# Mutating a minibinder against CutA

The target was the divalent-cation tolerance protein CutA from Nitrobacteraceae.

Target sequence: MDQGEACVVMVTAPNKEEAERLAVATLEARLAACVQIQAITSHYWWDGKITSDAEQLLLFKTLPTKFAALRDLITSLHSYDTPEIIQLPVTAGAEKYLGWIRRETGA

Starting binder sequence: GERLPPNDLAALQGYMRAAGMLERALDTGSIERALARNIQGAVQRYADRLQARAPFSYEQDREDMEEIKRRLAGVKRRLDQ

Co-folded model of the target and the binder:
């Protein structure tokens, strides 16, 4: 049985307009097959205080081999100096879905 | 004139950074040319859409867009070689 060859990249953005720009630009560049966007509330330490902000969470379905280019484009387009960009491996998945990810990212 | 609205200004600045990122990646050979071509095309389309829909009444914003277009065209020429 095939192991997962894909990854999910998690990114946060400050608002829906930027989230959509990141999603569509990276899809057009074939750096992801799918980008899901979810409104979230973030709580975090900043300047010695616990801060709360409304943000947008993006989940990119892509390949590990695309991560460096995806990270670089997101970093370039992102309004934050230090955006959250982290990669999570997909250890297994339905084969047709994984195949679709490979096809849409330039396989 | 008036600067672009904050979200459009952030987008403009992002396109400038993306052009620079492509230039550096090509200089160092750190990106596959097919991926660089896809990225260049996507950034070019987004820059064109912004230019078409936003009033560029502030001189620096106009100059930045012209620089973005110049750098993206240069990247495209390098990729076409």
């Amino acid at each position: 049985m095939d192991q997962g060859e894909a990854c999910v990249v998690m990114v946060t953005a400050p608002n829906k307009e930027e989230a959509e720009r990141l999603a569509v630009a990276t899809l057009e560049a074939r750096l992801a097959a799918c980008v899901q966007i979810q409104a979230i509330t973030s709580h975090y330490w900043w300047d010695g205080k616990i801060t709360s902000d409304a943000e947008q969470l993006l989940l990119f379905k892509t390949l590990p081999t695309k991560f460096a280019a995806l990270r670089d484009l997101i970093t370039s387009l992102h309004s934050y100096d230090t955006p959250e960009i982290i990669q999570l491996p997909v250890t297994a998945g339905a084969e047709k879905y994984l195949g679709w990810i490979r096809r849409e990212t330039g396989a | 004139g008036e600067r672009l609205p904050p979200n459009d200004l952030a987008a403009l600045q992002g396109y400038m950074r993306a052009a620079g990122m492509l230039e550096r990646a090509l200089d160092t050979g750190s990106i596959e040319r097919a991926l660089a071509r896809n990225i260049q095309g996507a950034v070019q389309r987004y820059a064109d859409r912004l230019q078409a829909r936003a009033p560029f009444s502030y001189e620096q914003d106009r100059e930045d867009m012209e620089e973005i277009k110049r750098r993206l065209a240069g990247v495209k020429r390098r990729l076409d070689q």

All structures and binding effects described here were predicted by computation, not measured in an experiment.

## Round 1: A11Y

Binder A11, in helix 1, rested against target R21. With tyrosine there, predicted binding was much weaker, and the starting design remained the baseline. The variant could not be placed reliably on the target, perhaps because a space suited to a methyl group could not hold an aromatic ring.

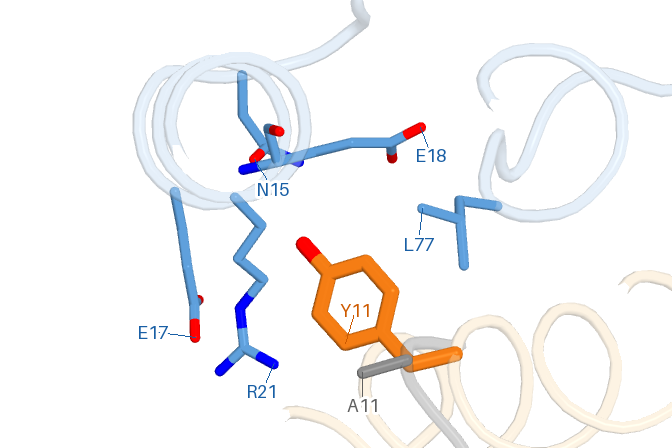
A11Y near target E17, R21 and L77, with the old side chain in gray, the new one in orange and target residues in blue. In every panel, a dashed line is a polar contact in that particular model; only those that persist from model to model count as bonds in the text.

## Round 2: N7R/I39M

Binder N7 hydrogen-bonded to target N15 and E17, while I39, in helix 2, lay against target L31 and L73. The pair was predicted to destabilize the complex and was dropped. R7 touched target N15 but made neither hydrogen bond, and M39 traded target L73 for A29. Either loss could have been responsible.

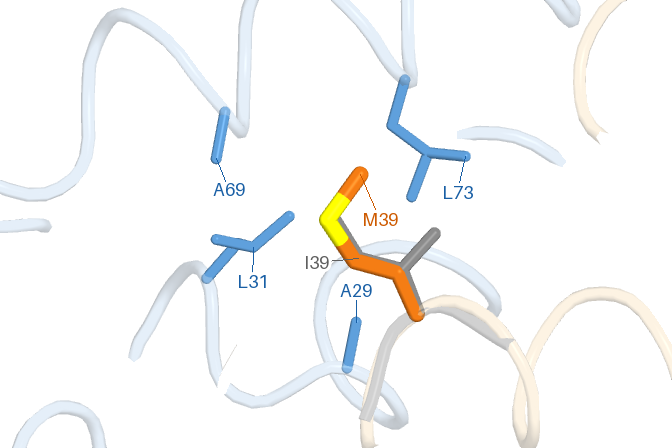
I39M with target A29, L31, A69 and L73.

## Round 3: G20Q/A34R

Neither G20 in binder helix 1 nor A34 in helix 2 had a consistent partner on the target. Predicted binding became far weaker, so the baseline stood. No dependable model of the complex emerged, and the earlier contacts did not explain the loss or single out either mutation.

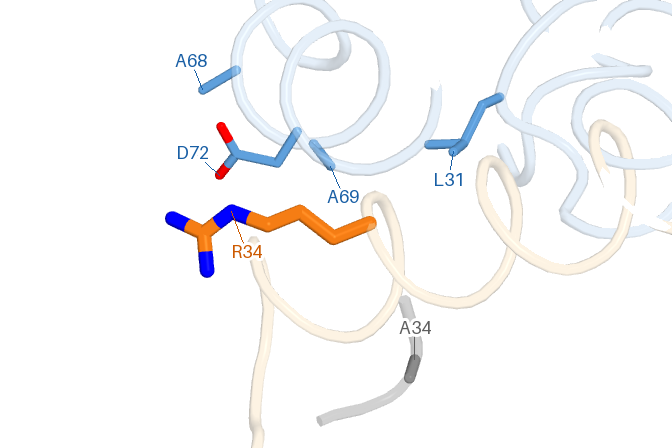
A34R, overlaid on the earlier design's pose, with target L31, A68, A69 and D72.

## Round 4: G14Y/L35E

Binder G14 grazed target S76 and L77, and binder L35 contacted target L31 and K66. These mutations were predicted to destabilize the complex greatly and were discarded. The binder's placement became uncertain. Tyrosine may have crowded a spot where glycine let helix 1 approach closely, though glutamate beside the hydrophobic target L31 could also have hurt.

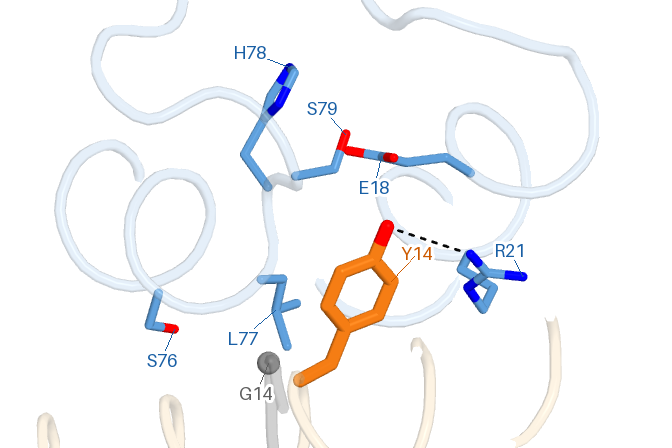
G14Y with target E18, R21, S76 and L77.

## Round 5: Y46I

The ring of binder Y46, in helix 2, lay across target R21, V24 and A25. Isoleucine made predicted binding much stronger, and Y46I entered the baseline.

Of those partners, I46 kept only A25. Binder Y15 also lost contact with target R21, and hydrogen bonds disappeared from binder N7 to target N15 and from binder N38 to the backbone of target A29. The contacts therefore did not explain the gain. Possibly the bulky ring had kept the helices from settling comfortably together.

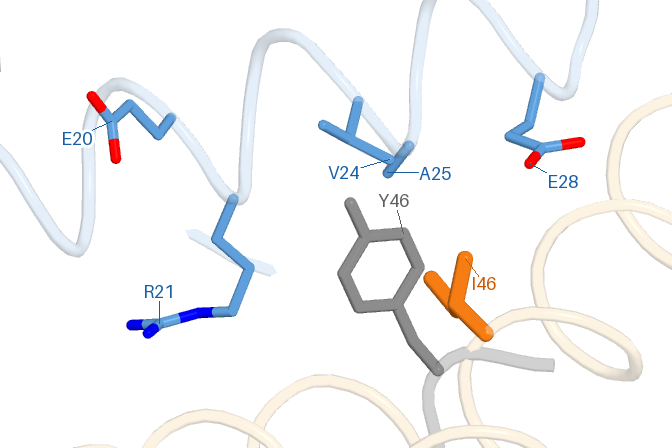
Y46I with target R21, V24, A25 and E28.

## Round 6: L35D/F56Q

In the new baseline, binder L35 leaned on target K66, while the binder's loop residue F56 had no regular target contact. The pair was predicted to stabilize the complex, and both mutations were carried forward. D35 formed a salt bridge with target K66 and touched target A69; Q56 stayed off the interface. Pairing a carboxylate with lysine was the likelier source of the gain, although L35D was not tried alone.

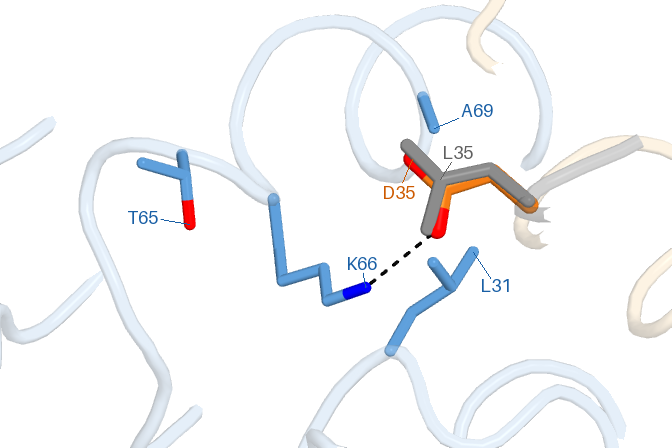
L35D with target L31, K66 and A69.

## Round 7: G41A

Binder G41 sat in helix 2 without a lasting contact to the target. Alanine left predicted binding essentially unchanged and was not adopted. A41 found no partner either. Alanine generally favors a helix more than glycine does, but no benefit showed here.

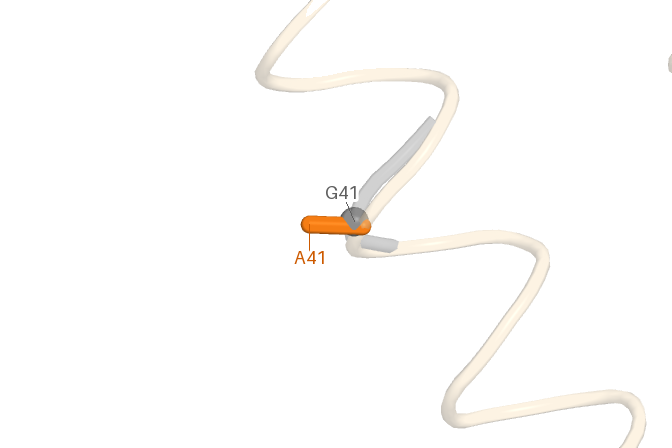
G41A, with no target residue near enough to draw.

## Round 8: D35F

Binder D35 paired with target K66 and touched target A69. Predicted binding was weaker with phenylalanine, so aspartate stayed. F35 still reached both residues but could not form the salt bridge. This single mutation suggested that complementing the lysine's charge mattered more than covering it with a hydrophobic group.

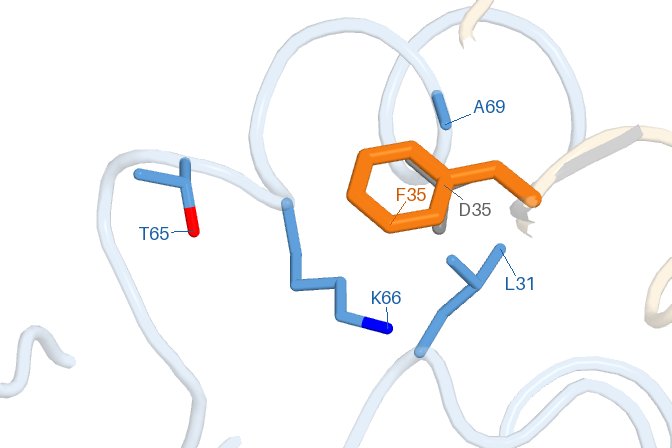
D35F with target L31, K66 and A69.

## Round 9: P55A/G74S

Binder P55, in a loop, and G74, in helix 3, both lacked persistent target contacts. Mutating them was predicted to destabilize the complex severely, and neither change was kept. The new residues did not engage the target either, so contacts offered no explanation. An indirect effect on the binder's shape, such as losing proline's restraint on the loop, was one possibility.

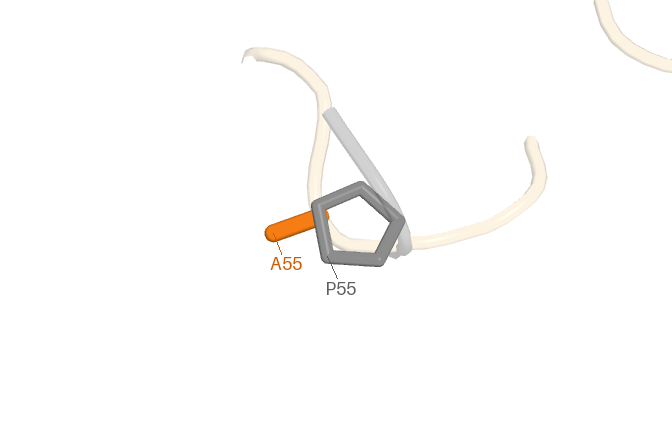
P55A, with no target residue close enough to appear.

## Round 10: A42R

Binder A42, in helix 2, nestled against target E28 and A29. Arginine gave far weaker predicted binding and was rejected. No convincing bound arrangement was found. Although arginine could in principle pair with target E28, the helices probably ran too close here to admit it.

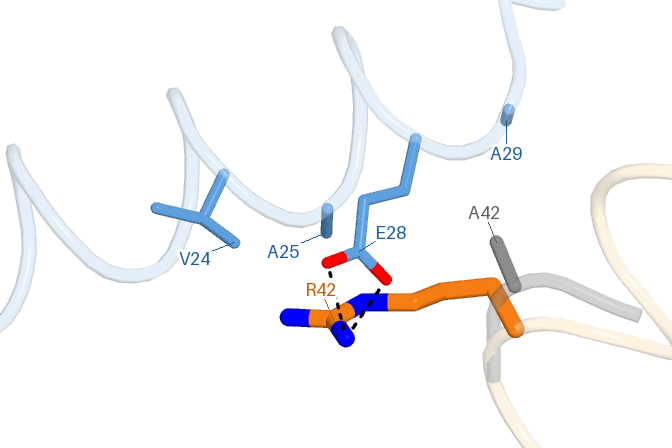
A42R with target V24, A25, E28 and A29.

## Round 11: N38I

Binder N38, in helix 2, touched target A29. The mutation was predicted to destabilize the complex substantially, leaving the baseline in place. I38 contacted target A29 and R30. Elsewhere, binder I39 gained target A29, and target A69 touched binder I31 instead of D35. The added contacts did not account for the loss; a branched, nonpolar side chain may have suited this site less well than a polar amide.

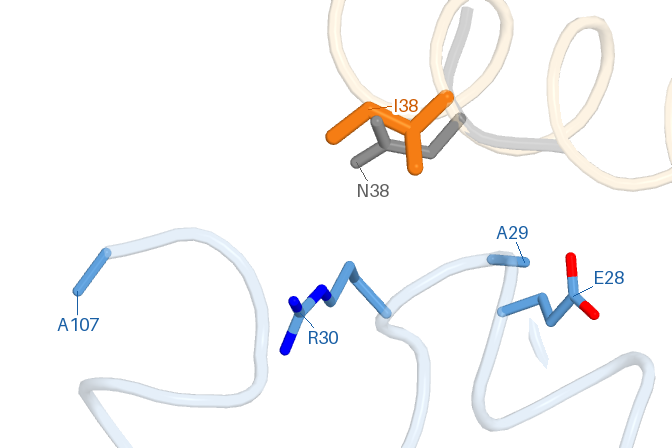
N38I with target E28, A29 and R30.

## Round 12: R17Q

Binder R17, in helix 1, lay against target S76 and hydrogen-bonded to the target backbone at S76 and H78. Predicted binding was about the same with glutamine, and arginine was retained. Q17 still touched target S76 but lost the hydrogen bonds, which suggested that they added little net stability, perhaps because water could satisfy the same groups.

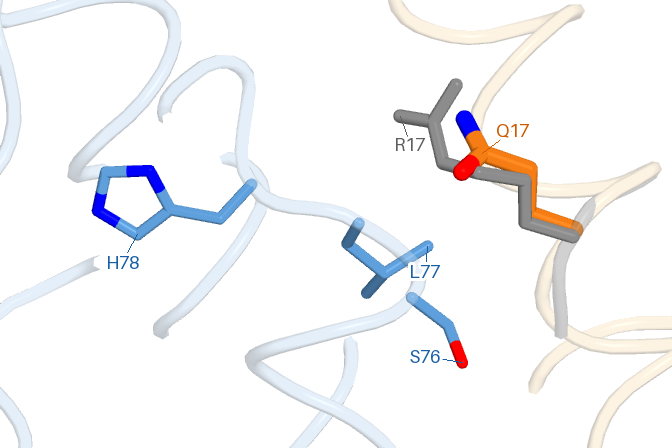
R17Q with target S76, L77 and H78.

## Round 13: I46E/K76R

Binder I46 contacted target A25 and E28, whereas binder K76, in helix 3, had no steady partner. Together the mutations had little effect on predicted binding and were not carried forward. E46 lost target A25 and placed its negative charge near target E28, while R76 remained off the interface. Binder I31 gained target A69, and binder N7 lost a backbone hydrogen bond to target R21. Position 46 seemed not to need a hydrophobic residue, unless other changes compensated.

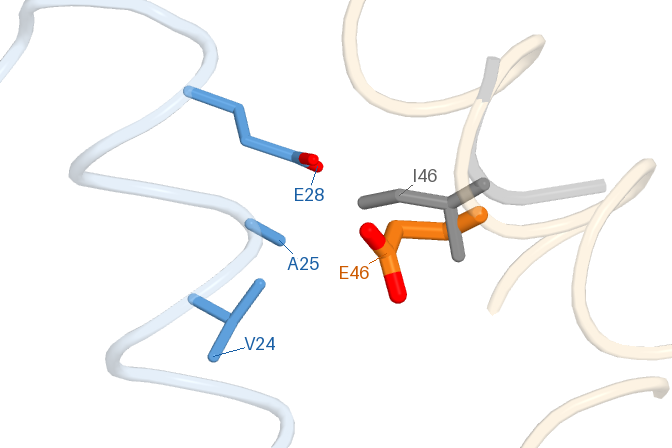
I46E with target V24, A25 and E28.

## Round 14: A18L/D35E

Binder A18, in helix 1, only brushed target L73, S76 and L77, while binder D35 held the salt bridge to target K66. Much weaker predicted binding ruled the pair out. The model gave no trustworthy placement. Leucine may have overfilled a narrow gap, or the longer glutamate may have mispositioned the charge. E35 had also appeared in round 4, again beside an enlarged helix 1 residue, so its own effect remained unresolved.

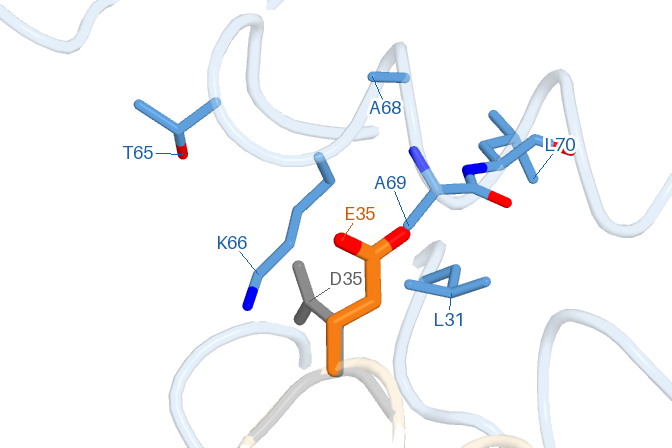
D35E, superimposed on the earlier design's pose, with target L31, K66 and A69.

## Round 15: A18E/A42Y

Binder A18 skimmed target L73, S76 and L77, and binder A42 met target E28 and A29. Replacing both alanines was predicted to destabilize the complex markedly, so both stayed. The bound position was again uncertain. As in rounds 10 and 14, lack of room was a plausible cause, and a charge beside the target's leucines may have added to the cost.

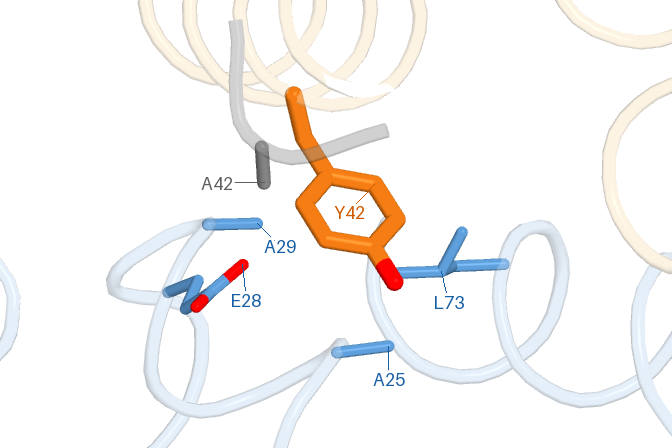
A42Y with target A25, E28, A29 and L73.

## Round 16: G20Q/I46S

Binder G20 had no regular target contact, and binder I46 rested on target A25 and E28. Predicted binding was stronger, and both mutations joined the baseline.

Q20 gained no partner, and S46 only grazed target A25 and E28. Target R21 regained its contact with binder Y15 but lost the backbone hydrogen bond with binder N7. Less bulk at position 46 may have eased the fit, or replacing glycine may have steadied helix 1. The tolerance of G20Q here also pointed to A34R as the likelier problem in round 3.

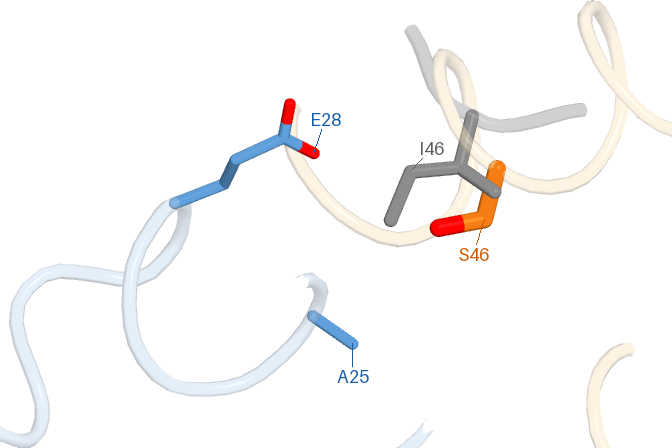
I46S with target A25 and E28.

## Round 17: R17H/I39M

Binder R17 hydrogen-bonded to the backbone of target S76 and H78, and binder I39 sat against target L31 and L73. The combination weakened predicted binding and was set aside. H17 touched target S76 without the hydrogen bonds, while M39 kept both leucines and added target A69. Because losing those bonds had been tolerated in round 12, and I39M had also featured in round 2, flexible methionine was the likelier cause, though it was never isolated.

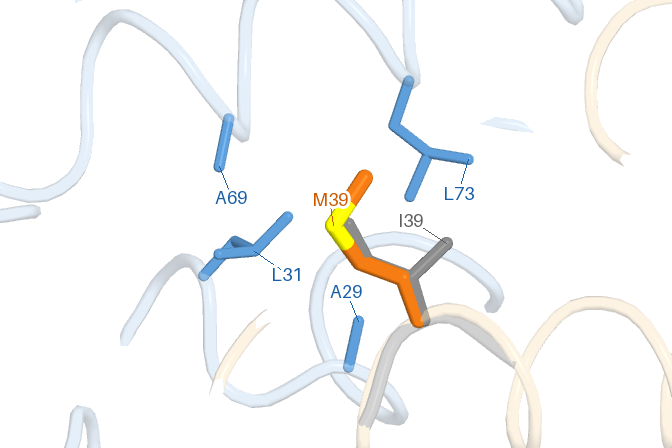
I39M with target A29, L31, A69 and L73.

## Round 18: G14W

Binder G14 made only glancing contact with target S76 and L77. Tryptophan was predicted to destabilize the complex greatly and was not kept. W14 touched target E18, R21, L22 and L77 and hydrogen-bonded to the L77 backbone, and binder M21 and R45 also gained interactions. However, binder A11 lost target R21, and binder Y15 lost target R21 and L77. The large ring apparently displaced existing packing, consistent with the crowding suspected for G14Y.

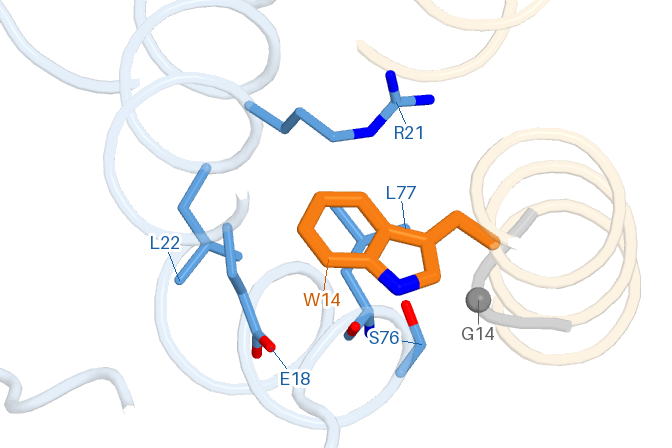
G14W with target E18, R21, L22 and L77.

## Round 19: A10L/M21R

In helix 1, binder A10 lightly touched target R21, and binder M21 lay along target D72 and L73. Predicted binding came out weaker, and the baseline held. L10 reached target S79, while the binder's new R21 formed a salt bridge with target D72 and a hydrogen bond to target S76. Binder N38 gained target R30, but binder positions 21 and 39 both lost target L73. The polar gains may not have repaid that lost hydrophobic contact, although A10L could have contributed.

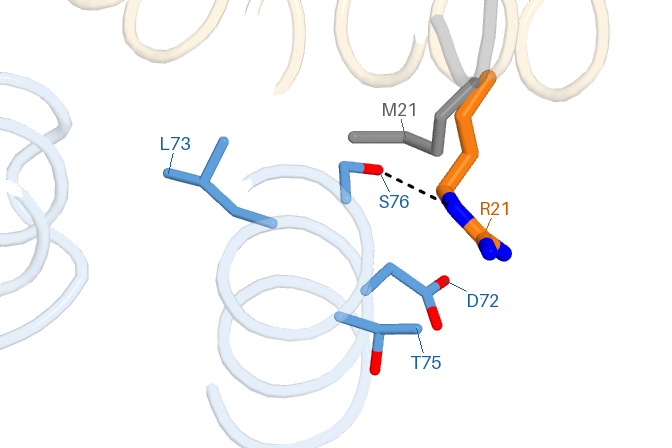
M21R with target D72, L73, T75 and S76.

## The final design and what the target favors

The best design came from round 16 and carried G20Q/L35D/Y46S/F56Q. Its predicted binding was much stronger than the starting design's, and its interface was modelled with confidence.

Final binder sequence: GERLPPNDLAALQGYMRAAQMLERALDTGSIERADARNIQGAVQRSADRLQARAPQSYEQDREDMEEIKRRLAGVKRRLDQ

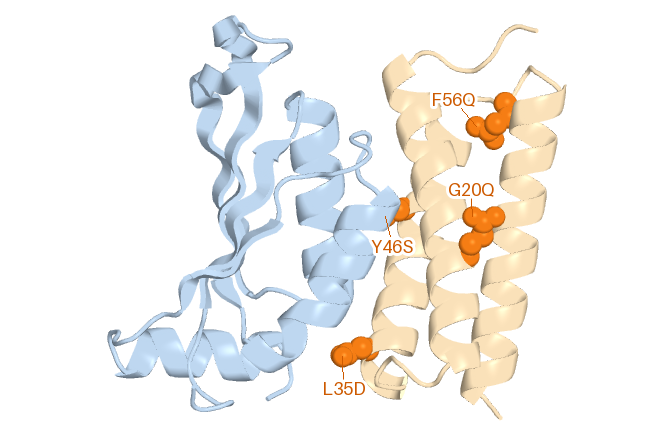
The whole final complex, with the target in pale blue, the binder in pale orange and side chains that differ from the start as orange spheres.

The predictions favored an interface carried by binder helices 1 and 2. Hydrophobic side chains covered the target's leucines: binder Y15 on target L77, M21 on target L73, and I39 on target L31 and L73. Complementary charges accompanied them, with binder D35 paired to target K66 and binder R45 and R49 to target E28, although those two arginines were never varied. Polar N7 and N38 of the binder met target E17 and A29, respectively, and binder position 17 accepted arginine or glutamine.

Where the binder approached closely, the predictions favored small residues: A11, G14, A42 and probably A18. At binder position 46, they preferred something smaller than tyrosine. They argued against bulk at those sites, phenylalanine at 35 and isoleucine at 38. On the less direct evidence of paired mutations, they also disfavored methionine at 39, arginine at 21 or 34, and changing P55 and G74 together.